Substitutions in a nanobody against thioredoxin

The target is a thioredoxin from Ktedonobacterales, a member of a family of small redox proteins.

Target sequence: MITVTDQDFAEQVLHSSLPVIVDFTASWCPPCRALAPVFEKLSRAYVGKLRFVRMDTDENFETPVQVGIQGMPTLVLFANGQPVGRLVGPHPTRLQSGIDRLMAQISNVRV

The binder is a 113-residue nanobody (VHH).

Starting sequence: DVQLVESGGGLVQPGGSLRLSCAASESIDSDAAIAWYRQGPGEQRELVAVIAGPDKTKYADSVKGRFTISRDNAKNMVYLLMSNLRPEDTAVYYCNRLFNRPWGQGTQVTVSS

Predicted structure:
Amino acid sequence: MITVTDQDFAEQVLHSSLPVIVDFTASWCPPCRALAPVFEKLSRAYVGKLRFVRMDTDENFETPVQVGIQGMPTLVLFANGQPVGRLVGPHPTRLQSGIDRLMAQISNVRV
Amino acid sequence: DVQLVESGGGLVQPGGSLRLSCAASESIDSDAAIAWYRQGPGEQRELVAVIAGPDKTKYADSVKGRFTISRDNAKNMVYLLMSNLRPEDTAVYYCNRLFNRPWGQGTQVTVSS
């Protein structure tokens, strides 16, 4: 799982051929730290279907501001260069079902 | 945990100036991003300004050229200097780590003739 920056976000996320879920996170954020190991584990289950990346909002705040992040952690699913949906402060035990719900919304964008 | 407390709000006439203060209870990393937000009556909170490491600032378009965010790490202070205030700047102002929750009580700024 890779870390993205303001400089490479377009290449890694917006221009990706696969959907990308972005974890907007920071090291000072206890709920972010609690979510991180679950997010990492799930990344292995979606290989070839969904890319998992993270962005540190202390180091990279231009993209999170443009995306409209209002709380931490926030996960945003991007597909075909567009945000599809988001999870704000998801509980770690419900993270997978939340991601699957967002993935289902990708098919709605094709209409 | 670092506590952040806002102060310096008040009633000011249009065109006036005001400096808000954000006092940290202890030292915070000089690279940590600290932000000022505001919320007007019946509105959602909006990001006003961000300061992170040296020379790394960002402003909302509505306040560019009028507001200046600054930081004094020796005093554990972040400031928002507001100049040329307008009635639409009326809001409760909050400081926090960028994107952090929960919010403090804030400090009221009222711009009225």

The site on the target includes helical residues Phe61, Glu62, Pro64 and Val65, and loop residues Trp28, Thr57, Asp58, Glu59, Ile69, Gln70, Gly71 and Met72. Numbering is sequential along each chain and follows no antibody scheme. All structures and binding effects here are computed; none has been measured.

Every substitution is in the binder. Each candidate is made from, and compared with, the reference: the best design so far, initially the starting sequence.

1. Lys56, in CDR2, hydrogen-bonds to the backbone of the target's Glu59 and packs against its Phe61. Does the Lys56Leu variant lose affinity? Result: yes, affinity is predicted to drop, and the reference stays. No reliable pose emerges. Leucine's side chain cannot make that hydrogen bond, which this design may depend on.

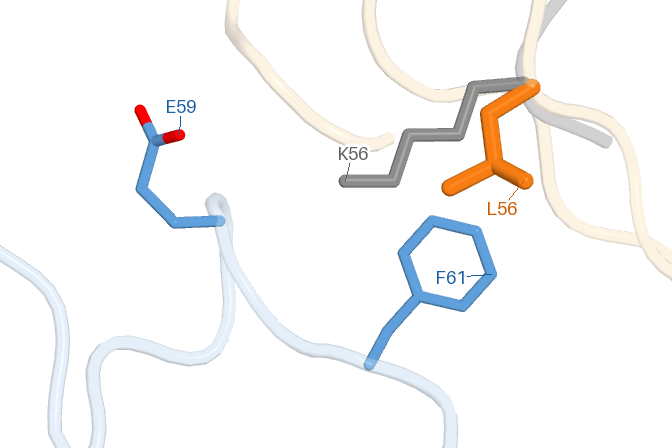
Lys56Leu, laid onto the reference pose, beside target Glu59 and Phe61, with the old side chain gray, the new one orange and target residues blue. Throughout, dashed lines are the polar contacts of just the one model drawn; the description keeps to bonds found in a majority of the models.

2. The same lysine, with its contacts to target Glu59 and Phe61, can also become proline. Does Lys56Pro make a better binder? Result: no, a worse one by prediction. The model cannot place it with confidence. Proline also forfeits the hydrogen bond, and its ring may strain the loop.

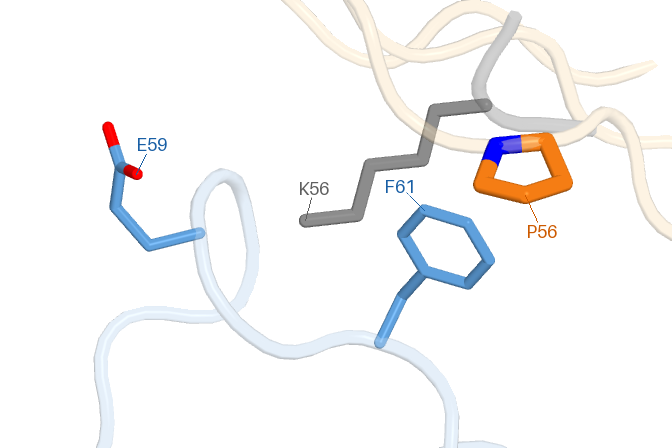
Lys56Pro, laid onto the reference pose, beside target Glu59 and Phe61.

3. Asn100, in CDR3, rests against the target's Trp28. Is binding better after Asn100Leu, or not? Result: not better; it is predicted to be worse. The pose becomes uncertain. Although leucine often suits an aromatic neighbor, this position may need a small polar group.

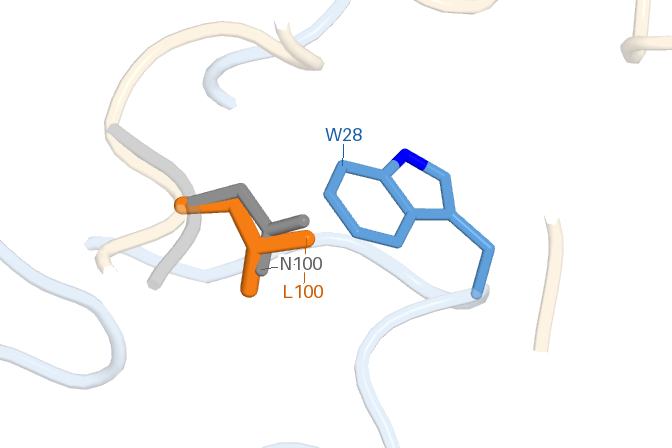
Asn100Leu beside target Trp28.

4. Ala52, in CDR2, touches the target's Phe61, while Phe99, in CDR3, packs against its Thr57, Pro64, Val65, Ile69 and Met72. What happens to affinity when Ala52Ser/Phe99His is introduced? Result: predicted affinity falls. No dependable pose is found. The more polar histidine plausibly suits that largely hydrophobic patch poorly, but the two substitutions cannot be judged separately.

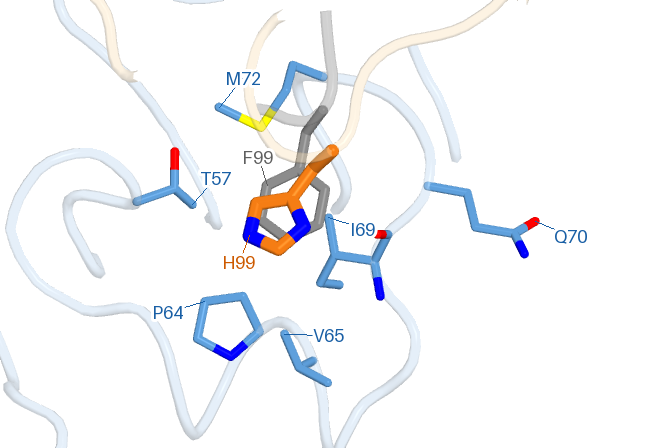
Phe99His with target Thr57, Pro64, Val65, Ile69, Gln70 and Met72.

5. Asp31, in CDR1, only grazes the target's Asp58. Say we engineer Asp31Glu: gain, loss, or no real change? Result: no real change is predicted, so the reference stays. Glutamate is just as peripheral, although binder Ala33 picks up packing on target Asp58. Lengthening an acid at the rim seems to matter little.

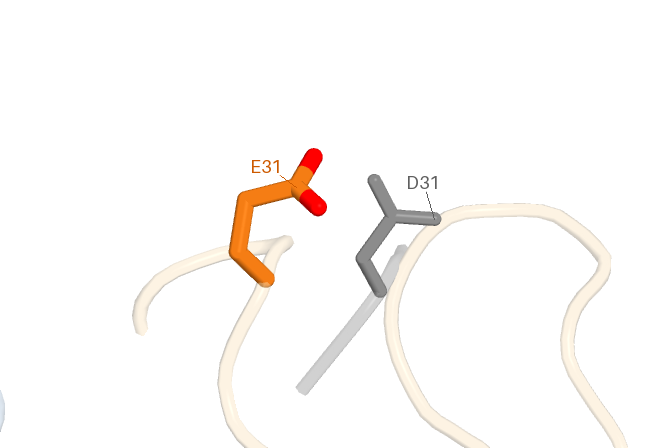
Asp31Glu, with no target residue near enough to be drawn.

6. Phe99 covers the target's patch around Pro64, Ile69 and Met72. Up, down, or flat: how does Phe99Arg affect binding? Result: down, in the prediction. The candidate has no trustworthy pose. Burying a charge among nonpolar side chains is costly, which probably explains the loss.

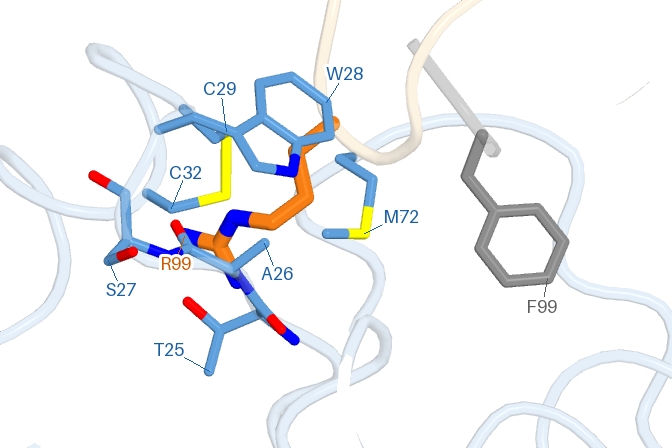
Phe99Arg, laid onto the reference pose, with target residues including Trp28, Cys29, Cys32 and Met72.

7. In CDR2, Gly53 makes no lasting target contact. Binder Lys58 lies against the target's Phe61, Glu62 and Val65 and forms a salt bridge with Glu62. Does Gly53Arg/Lys58Trp lose affinity? Result: no, it is predicted to gain affinity, and becomes the reference. Trp58 packs on target Phe61 and Val65, giving up the salt bridge, while Arg53 finds no steady partner. A broad ring on the helix's hydrophobic face may be worth more than the charge pair, though neither substitution is tested alone.

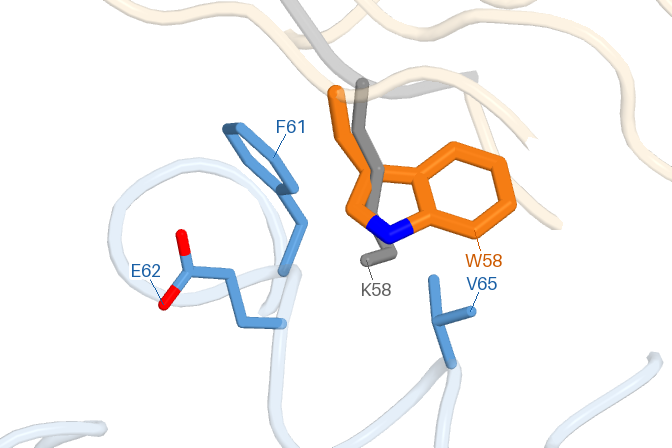
Lys58Trp against target Phe61, Glu62 and Val65.

8. Arg97, in CDR3, leans on the target's Trp28. Does Arg97Pro make a better binder? Result: no, it is predicted to be no different, and is not kept. Proline still packs on Trp28, suggesting that this contact needs no charge. Binder Ala32 gains packing on target Trp28, Ala33 on Phe61, and Arg53 pairs with Glu59, but binder Leu47 and Phe99 lose target Val65.

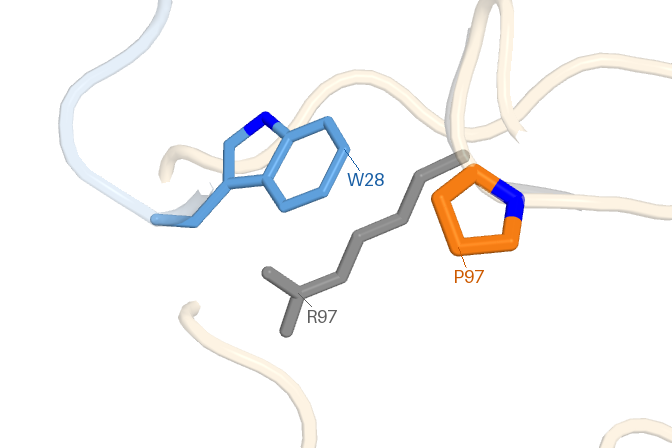
Arg97Pro beside target Trp28.

9. Phe99 now touches the target's Thr57, Pro64, Val65, Ile69, Gly71 and Met72. Is binding better after Phe99Leu, or not? Result: no, the model makes it worse. Leucine keeps Thr57, Ile69 and Met72 but loses the rest. Being hydrophobic is apparently insufficient; the patch seems to need the ring's breadth.

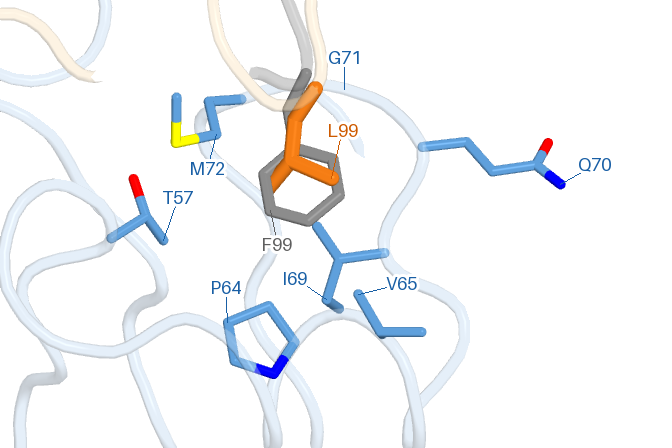
Phe99Leu with target Thr57, Pro64, Val65, Ile69, Gln70, Gly71 and Met72.

10. Val50, in CDR2, packs against the target's Phe61, and Arg101, in CDR3, hydrogen-bonds to the backbone of its Gln70. What happens to affinity with Val50Glu/Arg101Val? Result: predicted affinity falls sharply. No credible pose remains. An acid pressed against Phe61 is a likely cause, though losing arginine's hydrogen bond could contribute.

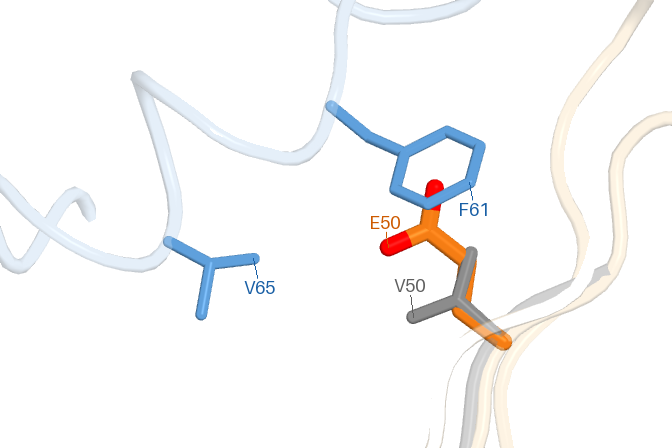
Val50Glu, laid onto the reference pose, beside target Phe61 and Val65.

11. Ala33, in CDR1, packs on the target's Asp58 and makes a backbone hydrogen bond to it; Arg97 contacts target Trp28. Say we engineer Ala33Thr/Arg97Ser: gain, loss, or no real change? Result: a large predicted loss. The binder's placement becomes unreliable. Branched threonine may crowd the hydrogen bond, and serine may offer Trp28 too little surface; either could be responsible.

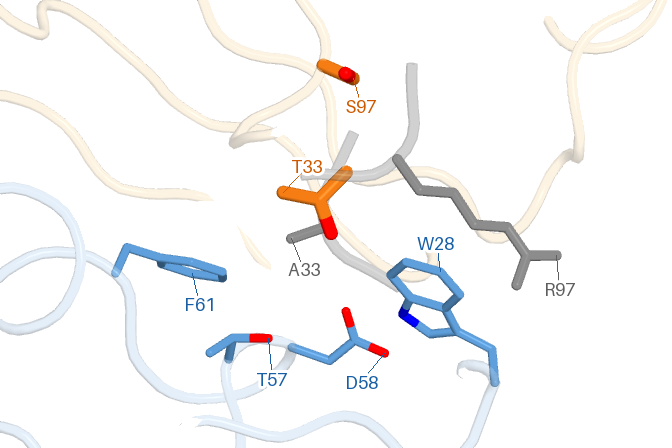
Ala33Thr/Arg97Ser with target Trp28, Thr57, Asp58 and Phe61.

12. Val50 sits against the target's Phe61. Up, down, or flat: how does Val50Ile affect binding? Result: up, by prediction, and this candidate becomes the reference. Isoleucine keeps the Phe61 contact, and binder Arg53 gains a salt bridge with target Glu59. The extra methylene probably fills the space beside the ring more snugly.

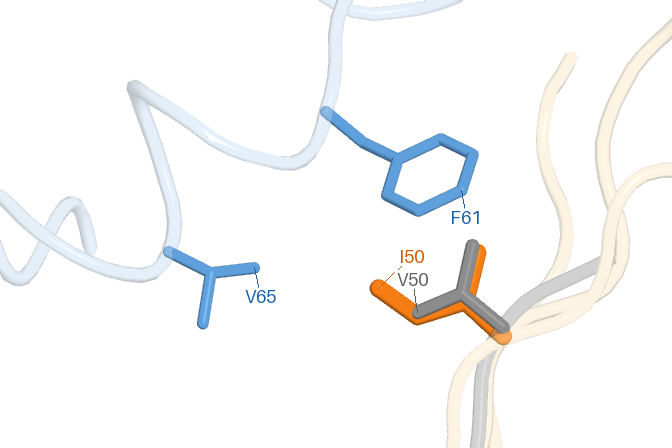
Val50Ile beside target Phe61 and Val65.

13. Ile50 now holds that contact with target Phe61. Does Ile50Phe lose affinity? Result: yes, a loss is predicted. Phe50 still meets Phe61, but binder Trp58 no longer does, and Ala33 loses its hydrogen bond to target Asp58. Binder Phe99 trades packing on target Gly71 for a backbone hydrogen bond. The larger ring seems to displace its neighbors.

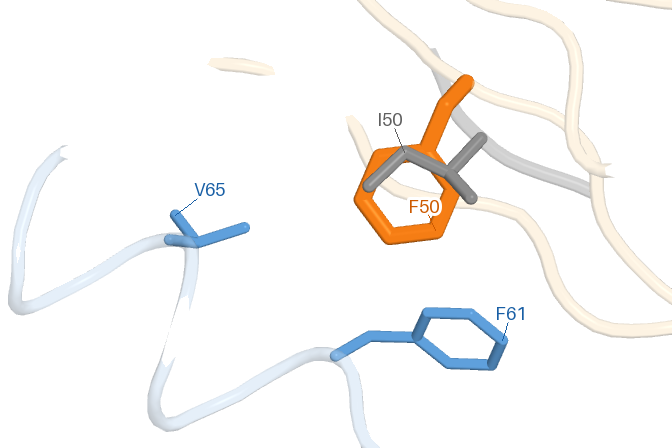
Ile50Phe beside target Phe61 and Val65.

14. Ile50 packs on the target's Phe61, while Arg101 now only brushes its Gln70. Does Ile50Tyr/Arg101Ala make a better binder? Result: no, it is modelled as a worse one. Tyr50 contacts Phe61, and Ala101 skims Gln70 and Gly71. Binder Arg45 gains a backbone hydrogen bond to target Gln70, and Phe99 gains one to Gly71 plus packing on Phe61. However, the binder loses Ala33's hydrogen bond, Arg53's salt bridge and Trp58's contact with Phe61. The resemblance to Ile50Phe suggests crowding, though Arg101Ala may contribute.

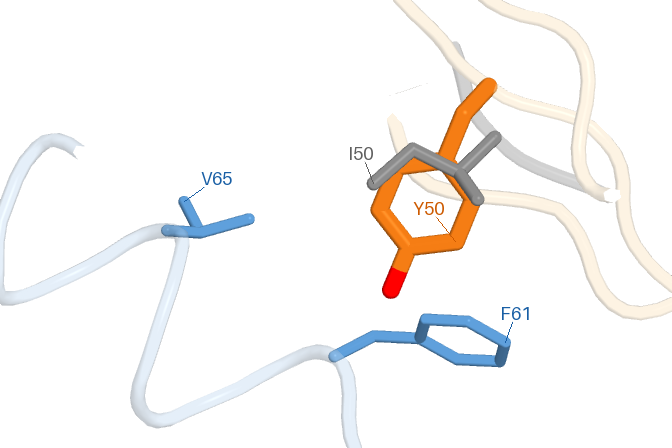
Ile50Tyr beside target Phe61 and Val65.

15. Ala32, in CDR1, lightly touches the target's Trp28 and Asp58. Is binding better after Ala32Gly, or not? Result: better, yes, in the prediction, and it becomes the reference. Glycine retains only a faint contact with Asp58. The contacts do not explain the gain; added backbone freedom is one possibility.

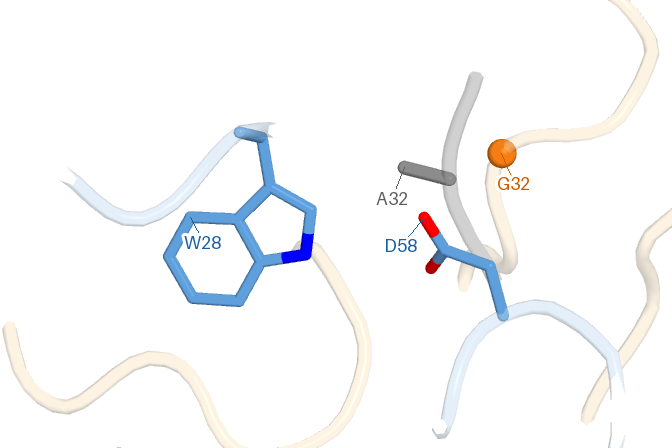
Ala32Gly near target Trp28 and Asp58.

16. Asp31 now lies close to a like charge, the target's Glu59. What happens to affinity when Asp31Ser is introduced? Result: predicted affinity holds steady, and the reference stays. Serine just brushes target Asp58 and Glu59. Any repulsion relieved is probably weak at this edge of the interface.

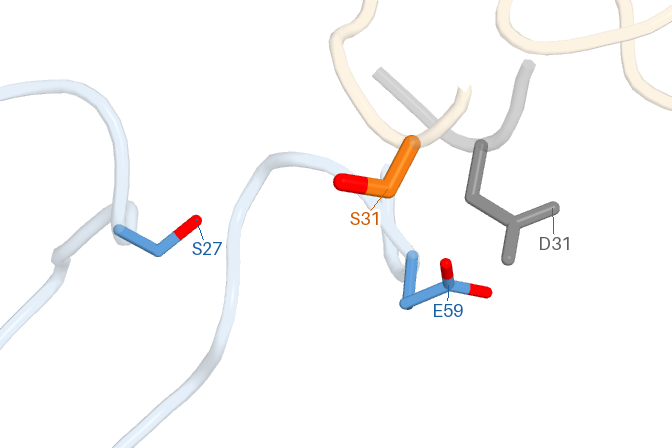
Asp31Ser near target Ser27 and Glu59.

17. Phe99 packs against the target's Thr57, Pro64, Ile69 and Met72, and Asn100 against its Trp28. Say we engineer Phe99Asp/Asn100Lys: gain, loss, or no real change? Result: a steep predicted loss. The model settles on no convincing pose. Replacing the ring with a small acid fits the other losses at position 99, but lysine's share is unknown.

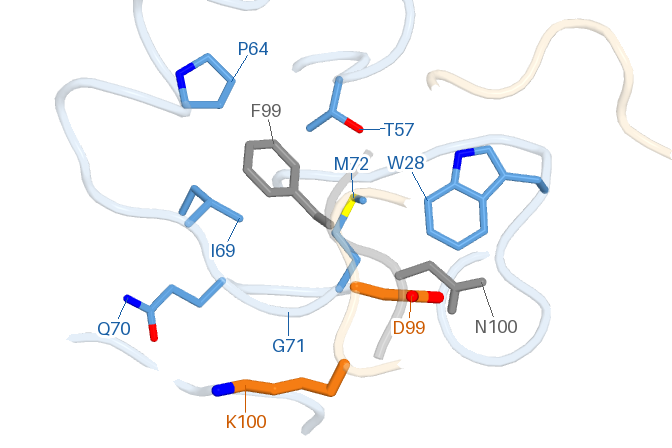
Phe99Asp/Asn100Lys with target residues including Trp28, Pro64, Ile69 and Met72.

18. Ala52 now makes only glancing contact with the target's Asp58 and Phe61. Up, down, or flat: how does Ala52Arg affect binding? Result: predicted binding goes up, giving a new reference. Arg52 packs along target Asp58 and forms a salt bridge with Glu59. A long, positive side chain appears to suit this acidic loop.

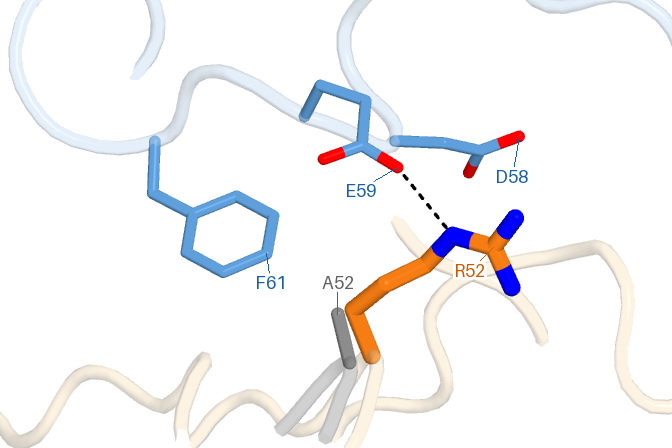
Ala52Arg with target Asp58, Glu59 and Phe61.

19. Lys56 hydrogen-bonds to the backbone of the target's Glu59 and packs on its Glu59 and Phe61; Asn100 touches target Trp28. Does Lys56Leu/Asn100Asp lose affinity? Result: no, it is predicted to gain affinity, and both substitutions are kept. Leu56 preserves the packing without the hydrogen bond, and Asp100 stays against Trp28. Lys56Leu alone scores as a predicted loss in candidate 1, but binder Arg52 and Arg53 now engage Glu59 and may make the lysine dispensable. Alternatively, Asn100Asp may supply the gain.

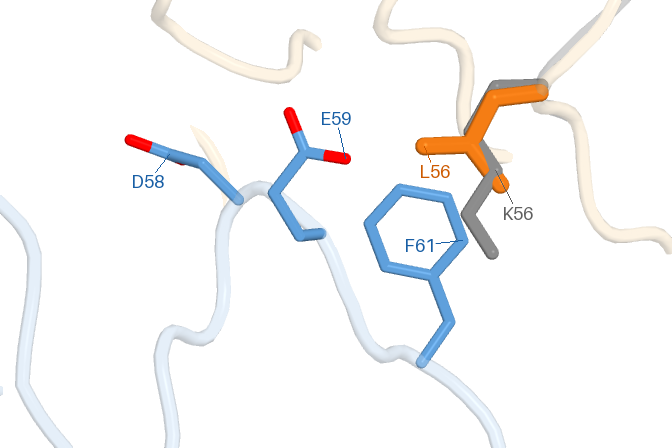
Lys56Leu with target Asp58, Glu59 and Phe61.

Candidate 19 is the best design overall, carrying Ala32Gly/Val50Ile/Ala52Arg/Gly53Arg/Lys56Leu/Lys58Trp/Asn100Asp. It is predicted to bind far better than the start, with a confidently modelled interface.

Final sequence: DVQLVESGGGLVQPGGSLRLSCAASESIDSDGAIAWYRQGPGEQRELVAIIRRPDLTWYADSVKGRFTISRDNAKNMVYLLMSNLRPEDTAVYYCNRLFDRPWGQGTQVTVSS

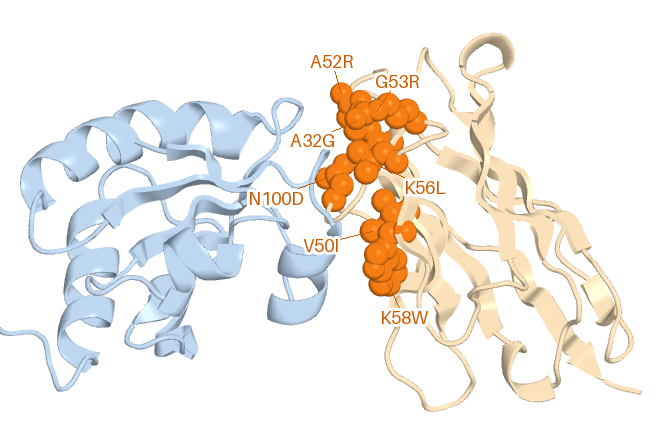
The final complex, with the target pale blue, the binder pale orange and side chains that differ from the start as orange spheres.

The predictions favor a hydrophobic cluster around the target's Phe61, made of binder Ala33, Ile50, Leu56, Trp58 and Leu98. Position 50 does best with isoleucine, while aromatic rings appear too large. Trp58 also covers target Val65 and, in the final model, hydrogen-bonds to Glu62. Binder position 99 favors phenylalanine on the patch formed by target Thr57, Pro64, Ile69 and Met72; every candidate replacing it fares worse.

At the target's acidic loop, the predictions favor arginines at binder positions 52 and 53 pairing with Glu59, glycine at 32, and an intact backbone hydrogen bond from Ala33 to Asp58. Leucine at 56 is favored only alongside the other final substitutions. Against target Trp28, arginine or proline serves at binder position 97, and a small polar residue, asparagine or aspartate, at 100. Position 31 tolerates both changes tried. The predictions argue against charge at 50 or 99, excess bulk at 50, leucine at 100, and removing Lys56 while nothing else holds target Glu59.